Side-chain swaps in a minibinder against a plasmid stabilization protein

The target was a plasmid stabilization protein from Flavobacteriales.

Target sequence: MKVLLSSIAKNDIKLLMRVFNAEEQHKDKYFLNDLKESIYKILNDSENTDIKSKEMQVYETENFPVQIHYLFEDNDCLFITAIFKSNN

Starting binder: MSLPEILAKFYRGLRAARTPKEFAQALRDFYQALRDYPIPEPLYLVFVEVLQALREGLQAGKPPAEILREVEGRFPDFFAEVERWEREYLN

Predicted starting complex, target first:
């Protein structure tokens, strides 16, 4: 399955990397790893993914206060629309 | 397609939505239209706040018209400009 990011989501990653790196050196790298693992789980966890649903869905990352907003497109594609910090 | 036209179509879709599914479709269409569109950081910062507010309304289960009214109240200058573009580009 192909993974694509919206232009909004790409900018979200850049912003969050700056935020986390400012909190602690290398935290941006830990964030990217956690994000990658979360995307992997979306792709492989059939209970939490509705591949045939075209509705926008949310995945909470395990180790960071971050939400991944995504949907599945017809061409075997996971489209990540936004990535932003959870409130609280 | 130009950014004003993309925004005009987005706003029209939000206003026309009668169900949460139709409202979410307008959001999906907007993200897809912007997929490879380069967005300057000052504009991105406005978009991210507006989009987050719209999504929060959907997650809260609010009716589309209520969501849009509340978000328009929070970002009046943004929606005034988009409404002007809707009239210019789509009428």
């Amino acid at each position: 399955m192909k993974v694509l990011l919206s232009s909004i989501a790409k900018n979200d990653i850049k912003l969050l990397m700056r935020v986390f790196n400012a909190e602690e050196q290398h935290k941006d790298k830990y964030f990217l790893n956690d994000l990658k693992e979360s995307i992997y789980k979306i792709l492989n966890d059939s209970e939490n993914t509705d591949i045939k649903s075209k509705e926008m869905q949310v995945y909470e990352t395990e180790n960071f206060p971050v939400q991944i907003h995504y949907l599945f497109e017809d061409n075997d594609c996971l489209f990540i629309t936004a990535i932003f910090k959870s409130n609280n | 397609m130009s950014l004003p036209e993309i925004l005009a179509k987005f706003y029209r879709g939000l206003r026309a939505a009668r169900t949460p599914k139709e409202f979410a479709q307008a959001l999906r269409d907007f993200y897809q239209a912007l997929r490879d569109y380069p967005i300057p950081e000052p504009l991105y910062l406005v978009f991210v706040e507006v989009l987050q507010a719209l999504r929060e309304g959907l997650q809260a289960g609010k009716p589309p018209a209520e969501i849009l009214r509340e978000v328009e109240g929070r970002f009046p200058d943004f929606f005034a400009e988009v409404e002007r573009w809707e009239r210019e580009y789509l009428n």

All structures and outcomes here were predicted by a model, not measured, and real binding may differ.

Design 1. The first swap was Y to F at position 37, in a binder loop whose backbone hydrogen-bonded to target S7. Predicted binding was essentially unchanged, and the starting design was kept. F37 made the same bond, as expected for a contact that did not use the tyrosine hydroxyl.

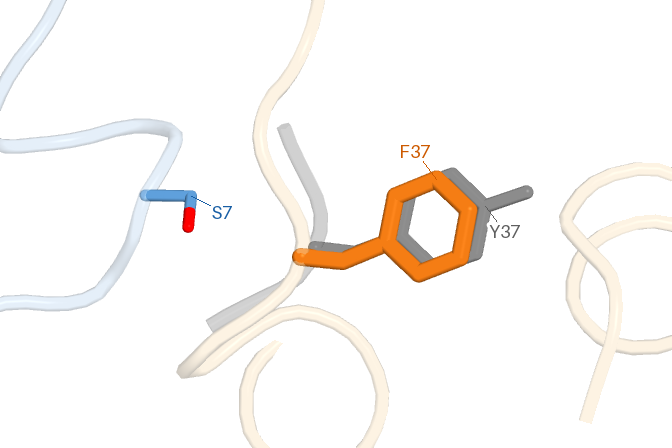
Y to F at position 37 beside target S7, with the old side chain in gray, the new one in orange and the target in blue. Only one of the repeated predictions is pictured each time, with dashes for its possible hydrogen bonds; only those that persist from model to model count as bonds in the text.

Design 2. Y to L at position 44, in binder helix 3, replaced a ring that lay against target I8, N11, D12 and L15. The tyrosine also hydrogen-bonded to the side chain and backbone of D12. The swap was predicted to impair binding and was dropped. The model could not place the binder confidently, perhaps because leucine lacked both the reach of the ring and its hydroxyl.

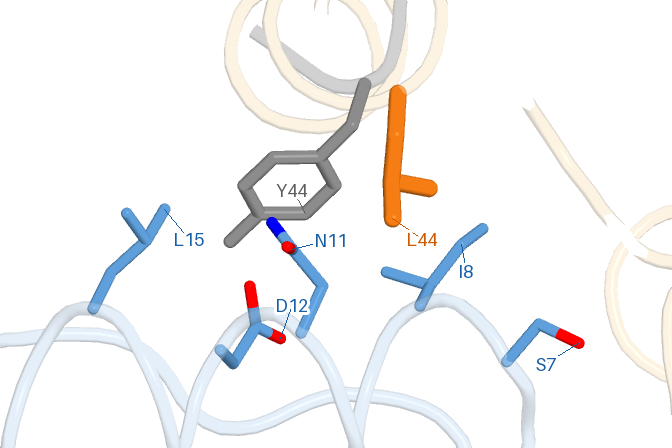
Y to L at position 44, with target S7, I8, N11, D12 and L15.

Design 3. L to F at position 54 enlarged a helix 3 residue that had no consistent contact with the target. By the model, binding was about as likely as before, so L54 stayed. F54 did not engage the target either. Binder E56 lost its hydrogen bond to target N87, which suggested that this bond mattered little.

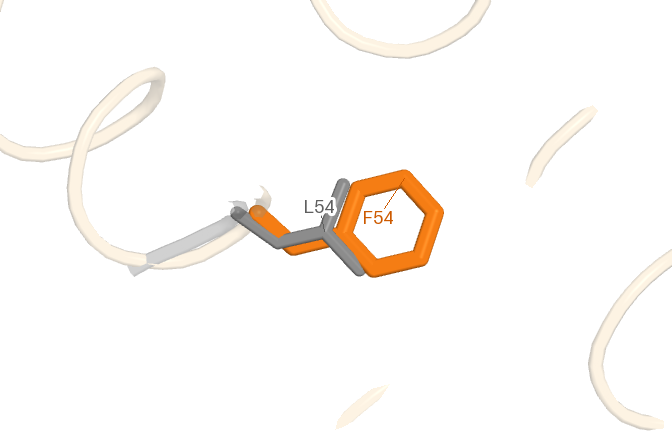
L to F at position 54, with no target residue near enough to show.

Design 4. Y to Q at position 44 put an amide in place of the ring that covered target I8, N11 and L15 and bonded to D12. The result was a predicted loss, and Y44 was retained. No reliable bound arrangement emerged. Glutamine can form hydrogen bonds, so polarity alone seemed unable to replace the tyrosine.

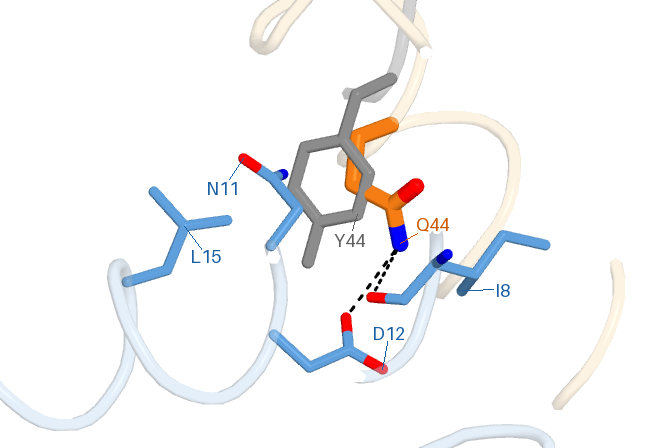
Y to Q at position 44, with target I8, N11, D12 and L15.

Design 5. G to E at position 13 added a charged side chain to binder helix 1, where glycine had no regular target partner. The prediction hardly moved, and the swap was set aside. E13 found no partner either, probably because it sat too far from the interface.

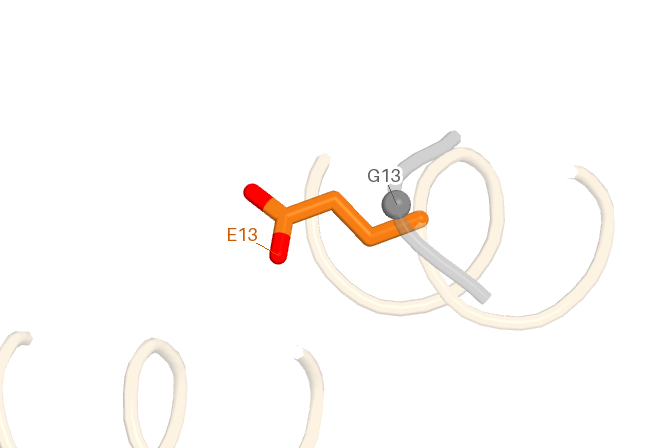
G to E at position 13, with no target residue in range.

Design 6. L to H at position 34, in binder helix 2, changed a residue that only grazed target S7. This design was less likely to bind, by the model, and was not kept. Its placement was too uncertain to read contacts from, though a rigid ring may have fitted poorly beside S7.

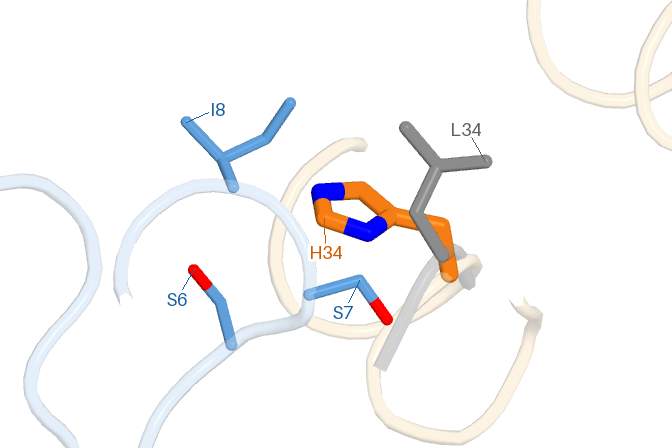
L to H at position 34, with target S6, S7 and I8.

Design 7. Two helix 3 swaps came together: R to K at position 55 and E to I at position 56. R55 had rested against target H69 and F84 and hydrogen-bonded to H69, while E56 had bonded to target N87. Predicted binding stayed level, and neither swap was carried forward. K55 touched target M56, H69 and F84 and hydrogen-bonded to T81, whereas I56 made no lasting contact. Either both changes were minor or their effects cancelled.

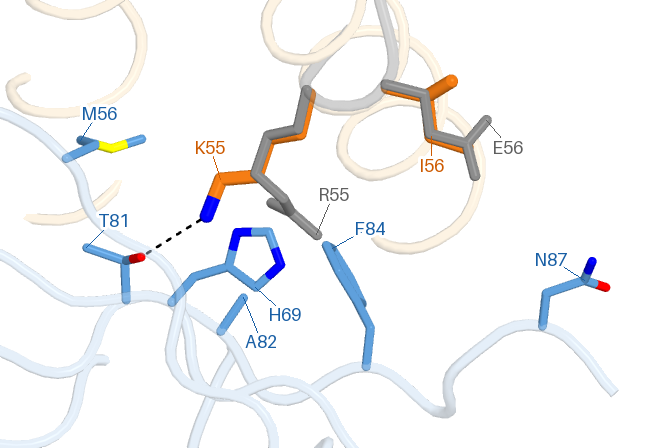
R to K at position 55 and E to I at position 56, with target M56, H69, T81, A82, F84 and N87.

Design 8. Y to K at position 44 introduced a positive charge where the tyrosine had bonded to target D12 and packed along its helix. The predicted loss was large, and the swap was discarded. The model gave no dependable complex. Although lysine can pair with aspartate, a flexible charged chain apparently could not stand in for a broad ring tipped with a hydroxyl.

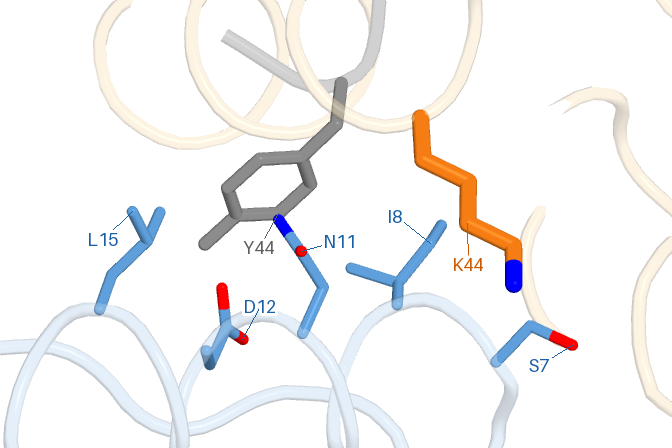
Y to K at position 44, with target S7, I8, N11, D12 and L15.

Design 9. Y to V at position 31 shortened a helix 2 side chain that nestled against target I8, M56 and T81. By the model, this design was far less likely to bind, so Y31 remained. The binder's position became uncertain. Tyrosine had spanned a helix, a loop and a strand of the target, and valine was probably too small to bridge them.

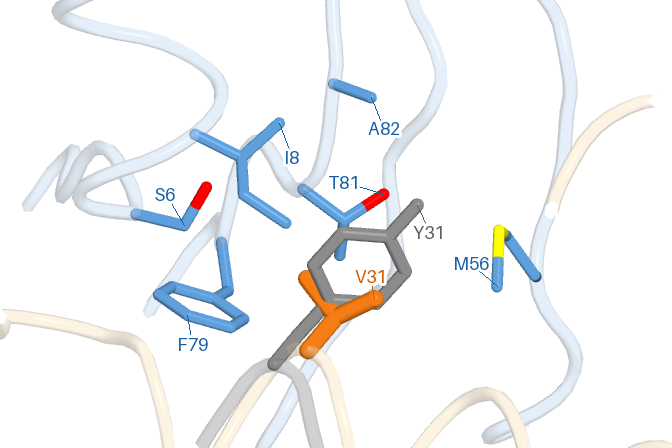
Y to V at position 31, with target S6, I8, M56, F79, T81 and A82.

Design 10. L to E at position 34 put a carboxylate where leucine had brushed target S7. The swap was predicted to improve binding greatly, and this became the best design so far. E34 lay against target S7 and hydrogen-bonded to the side chains of S6 and S7 and the backbone of S7 and I8, while its own backbone also bonded to S7. These target residues sat at the start of a helix, where exposed backbone NH groups often welcome an oxygen acceptor. A flexible polar chain plausibly suited that spot better than leucine or a histidine ring.

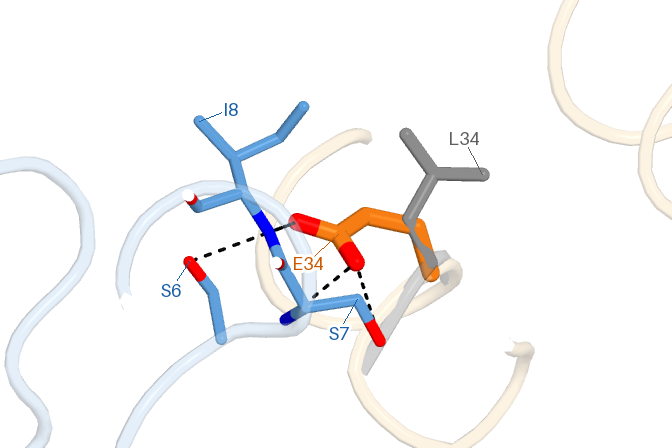
L to E at position 34, with target S6, S7 and I8.

Design 11. With E34 in place, F to L at position 47 trimmed a helix 3 residue that leaned on target I8. This brought a predicted gain and was carried forward. L47 still met I8, while binder Q52 lost contact with target F84, and binder R55 lost its packing and hydrogen bond with target H69. The contacts did not explain the gain, though the smaller side chain may have fitted more comfortably.

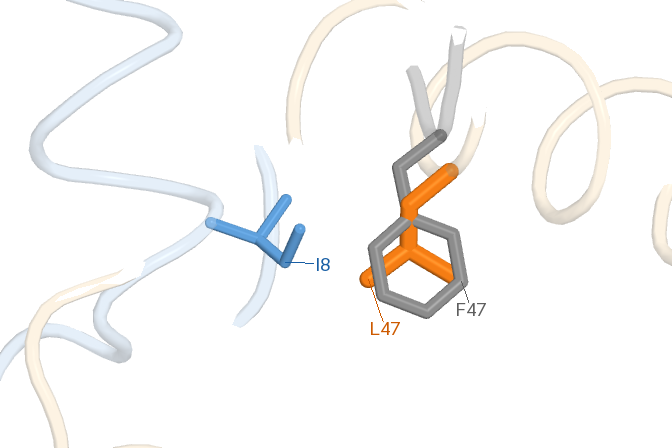
F to L at position 47, with target I8.

Design 12. P to A at position 38 altered a binder loop residue that only skimmed target S7. The model saw no clear difference from the best design so far, and proline stayed. A38 had no persistent target contact, suggesting that neither the light touch nor proline's rigidity contributed much.

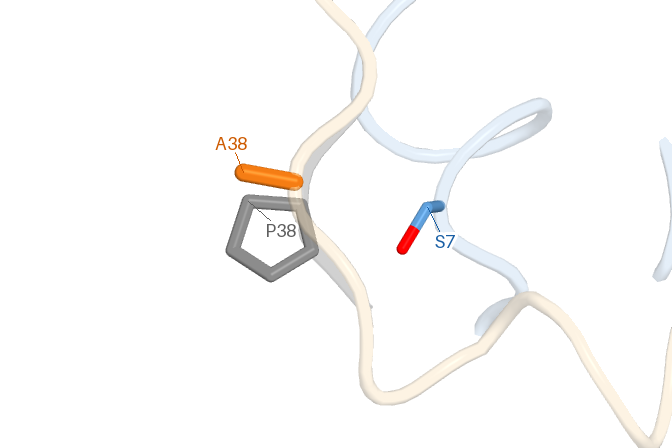
P to A at position 38, with target S7.

Design 13. R to L at position 35 replaced a helix 2 arginine that formed a salt bridge with target E73, touched S6 and F79, and bonded through its backbone to S7. The swap was predicted to impair binding severely and was rejected. L35 kept the S7 and F79 contacts but lost those with E73 and S6, while binder Q52 regained target F84. A purely hydrophobic side chain may have been ill suited to this partly polar patch.

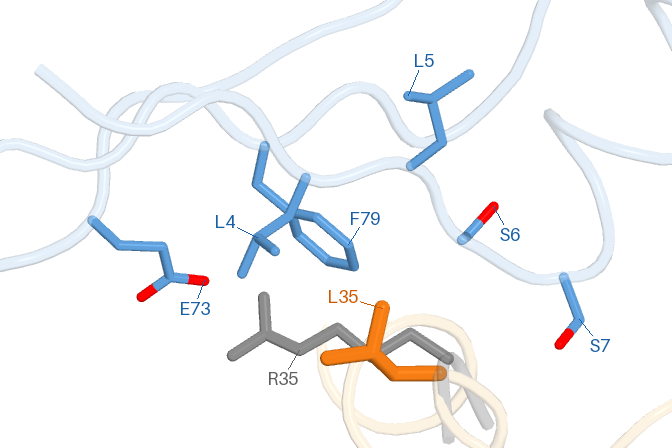
R to L at position 35, with target L4, L5, S6, S7, E73 and F79.

Design 14. V to R at position 48 was combined with R to H at position 55, both in helix 3. V48 had scarcely reached target D12, and R55 had rested on target F84. The pair made binding more likely, by the model, and both swaps entered the best design so far. R48 formed a salt bridge with D12 and lay along target L15, while H55 contacted target M56, H69 and F84. Binder Y31 also reached target A82, binder Y44 bonded to the backbone of target N11, and binder Q52 met F84. Charge pairing and broader packing could both have helped, but neither swap was tested alone.

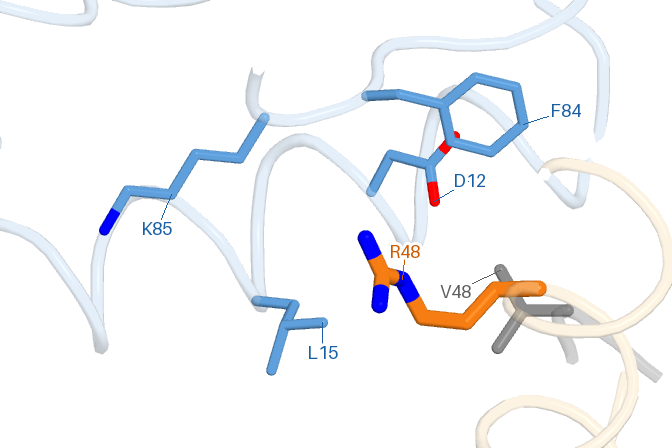
V to R at position 48, with target D12, L15, F84 and K85.

Design 15. L to F at position 51 enlarged a helix 3 residue that sat against target I8. A predicted loss followed, and L51 was kept. F51 left I8 and only grazed target F84. Binder E34 also lost its bond to target S6, and binder Y44 its contact with I8, so the bulkier ring probably disturbed the fit around that residue.

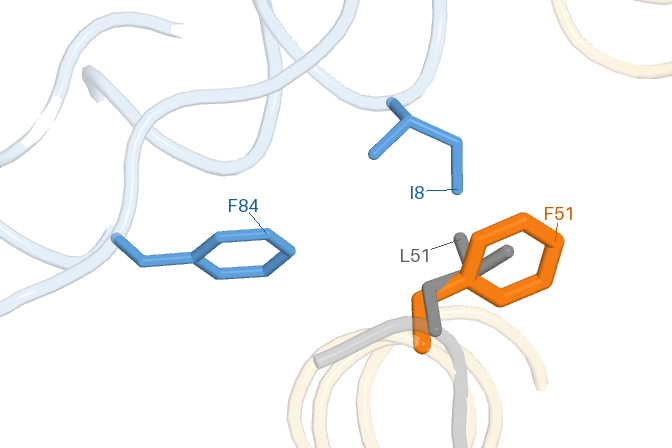
L to F at position 51, with target I8 and F84.

Design 16. E to F at position 34 placed an aromatic ring where glutamate had hydrogen-bonded to target S6, S7 and I8. The change was predicted to impair binding and was not adopted. F34 pressed against S7 and I8 without those bonds. Binder R28, R35 and D36 gained contacts with target K54, S7 and K10, respectively, but binder Y31 lost target F79, and binder Y44 lost target I8 and D12. A bulky nonpolar ring seemed a poor match for the polar end of the helix.

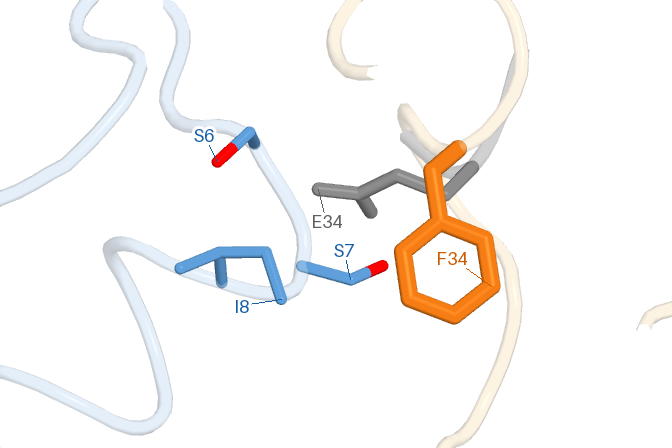
E to F at position 34, with target S6, S7 and I8.

Design 17. R to Q at position 35 neutralized the residue that paired with target E73, touched F79 and bonded through its backbone to S7. Predicted binding was about the same, and R35 stayed. Q35 held the S7 and F79 contacts without the salt bridge. Leucine had kept the same contacts in an earlier background and fared far worse, so polarity may have mattered more here than charge.

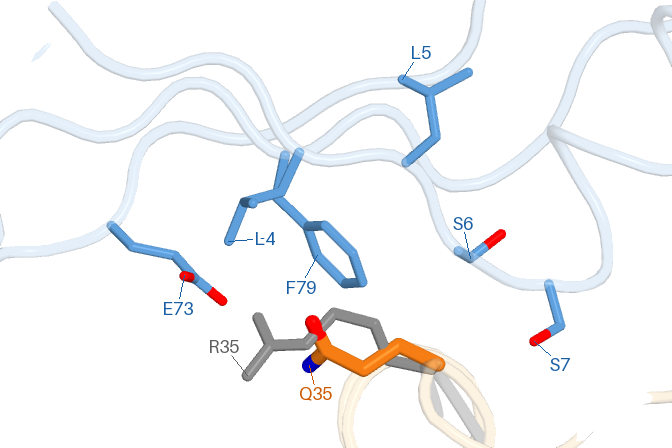
R to Q at position 35, with target L4, L5, S6, S7, E73 and F79.

Design 18. E to Q at position 34 came with E to Q at position 41, in helix 3. E34 had bonded to target S6, S7 and I8, and E41 had formed a salt bridge with target R18. There was no clear predicted gain or loss, and both glutamates were retained. Q34 only brushed S7, and Q41 only brushed target N11. Binder R28 gained contact with target K54 and binder R35 a backbone bond with S7, while binder Y31 and R35 lost target F79, and binder Y44 its packing on target D12. The contacts did not explain this tolerance, which suggested that the shape and polarity of E34 counted for more than its particular bonds.

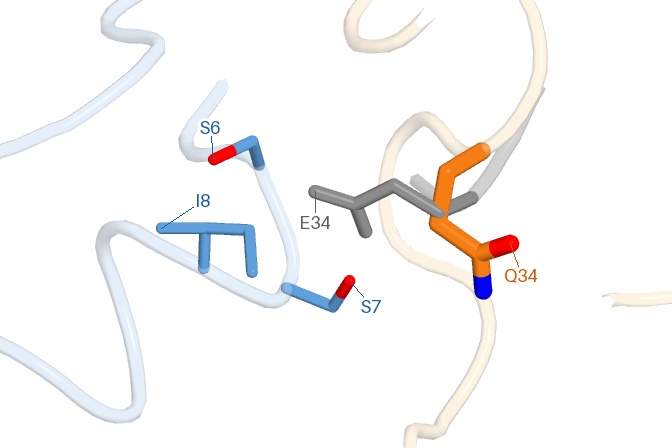
E to Q at position 34, with target S6, S7 and I8.

The best design overall was design 14, which by the model was far more likely to bind than the start and had a confidently predicted interface. It carried L to E at position 34, F to L at position 47, V to R at position 48 and R to H at position 55.

Final binder: MSLPEILAKFYRGLRAARTPKEFAQALRDFYQAERDYPIPEPLYLVLREVLQALHEGLQAGKPPAEILREVEGRFPDFFAEVERWEREYLN

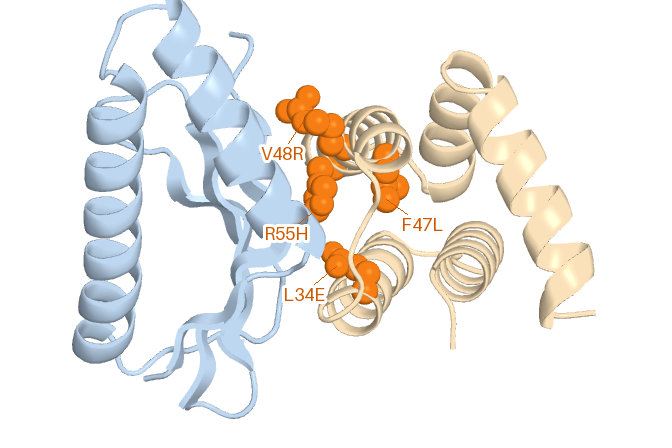
The whole final complex, with the target in pale blue, the binder in pale orange and the side chains that differ from the start as orange spheres.

The predictions favored a binder anchored by two tyrosines: Y31, bridging target I8, M56 and the strand around T81, and Y44, lying along the target helix and bonding to D12. Every replacement tried at these positions was a predicted loss. Beside target I8, the model preferred leucine to phenylalanine at binder positions 47 and 51, which argued against extra bulk there.

Around that core, the predictions favored flexible polar side chains. Position 34, facing target S6 and S7, did well with glutamate, tolerated glutamine in a paired swap, and did worse with leucine, histidine or phenylalanine. Position 35, near target E73, accepted arginine or glutamine but not leucine. Binder R48, by target D12, and binder H55, by target H69 and F84, were favored as a pair, while the swaps tried at binder positions 13, 37, 38 and 54 made little predicted difference.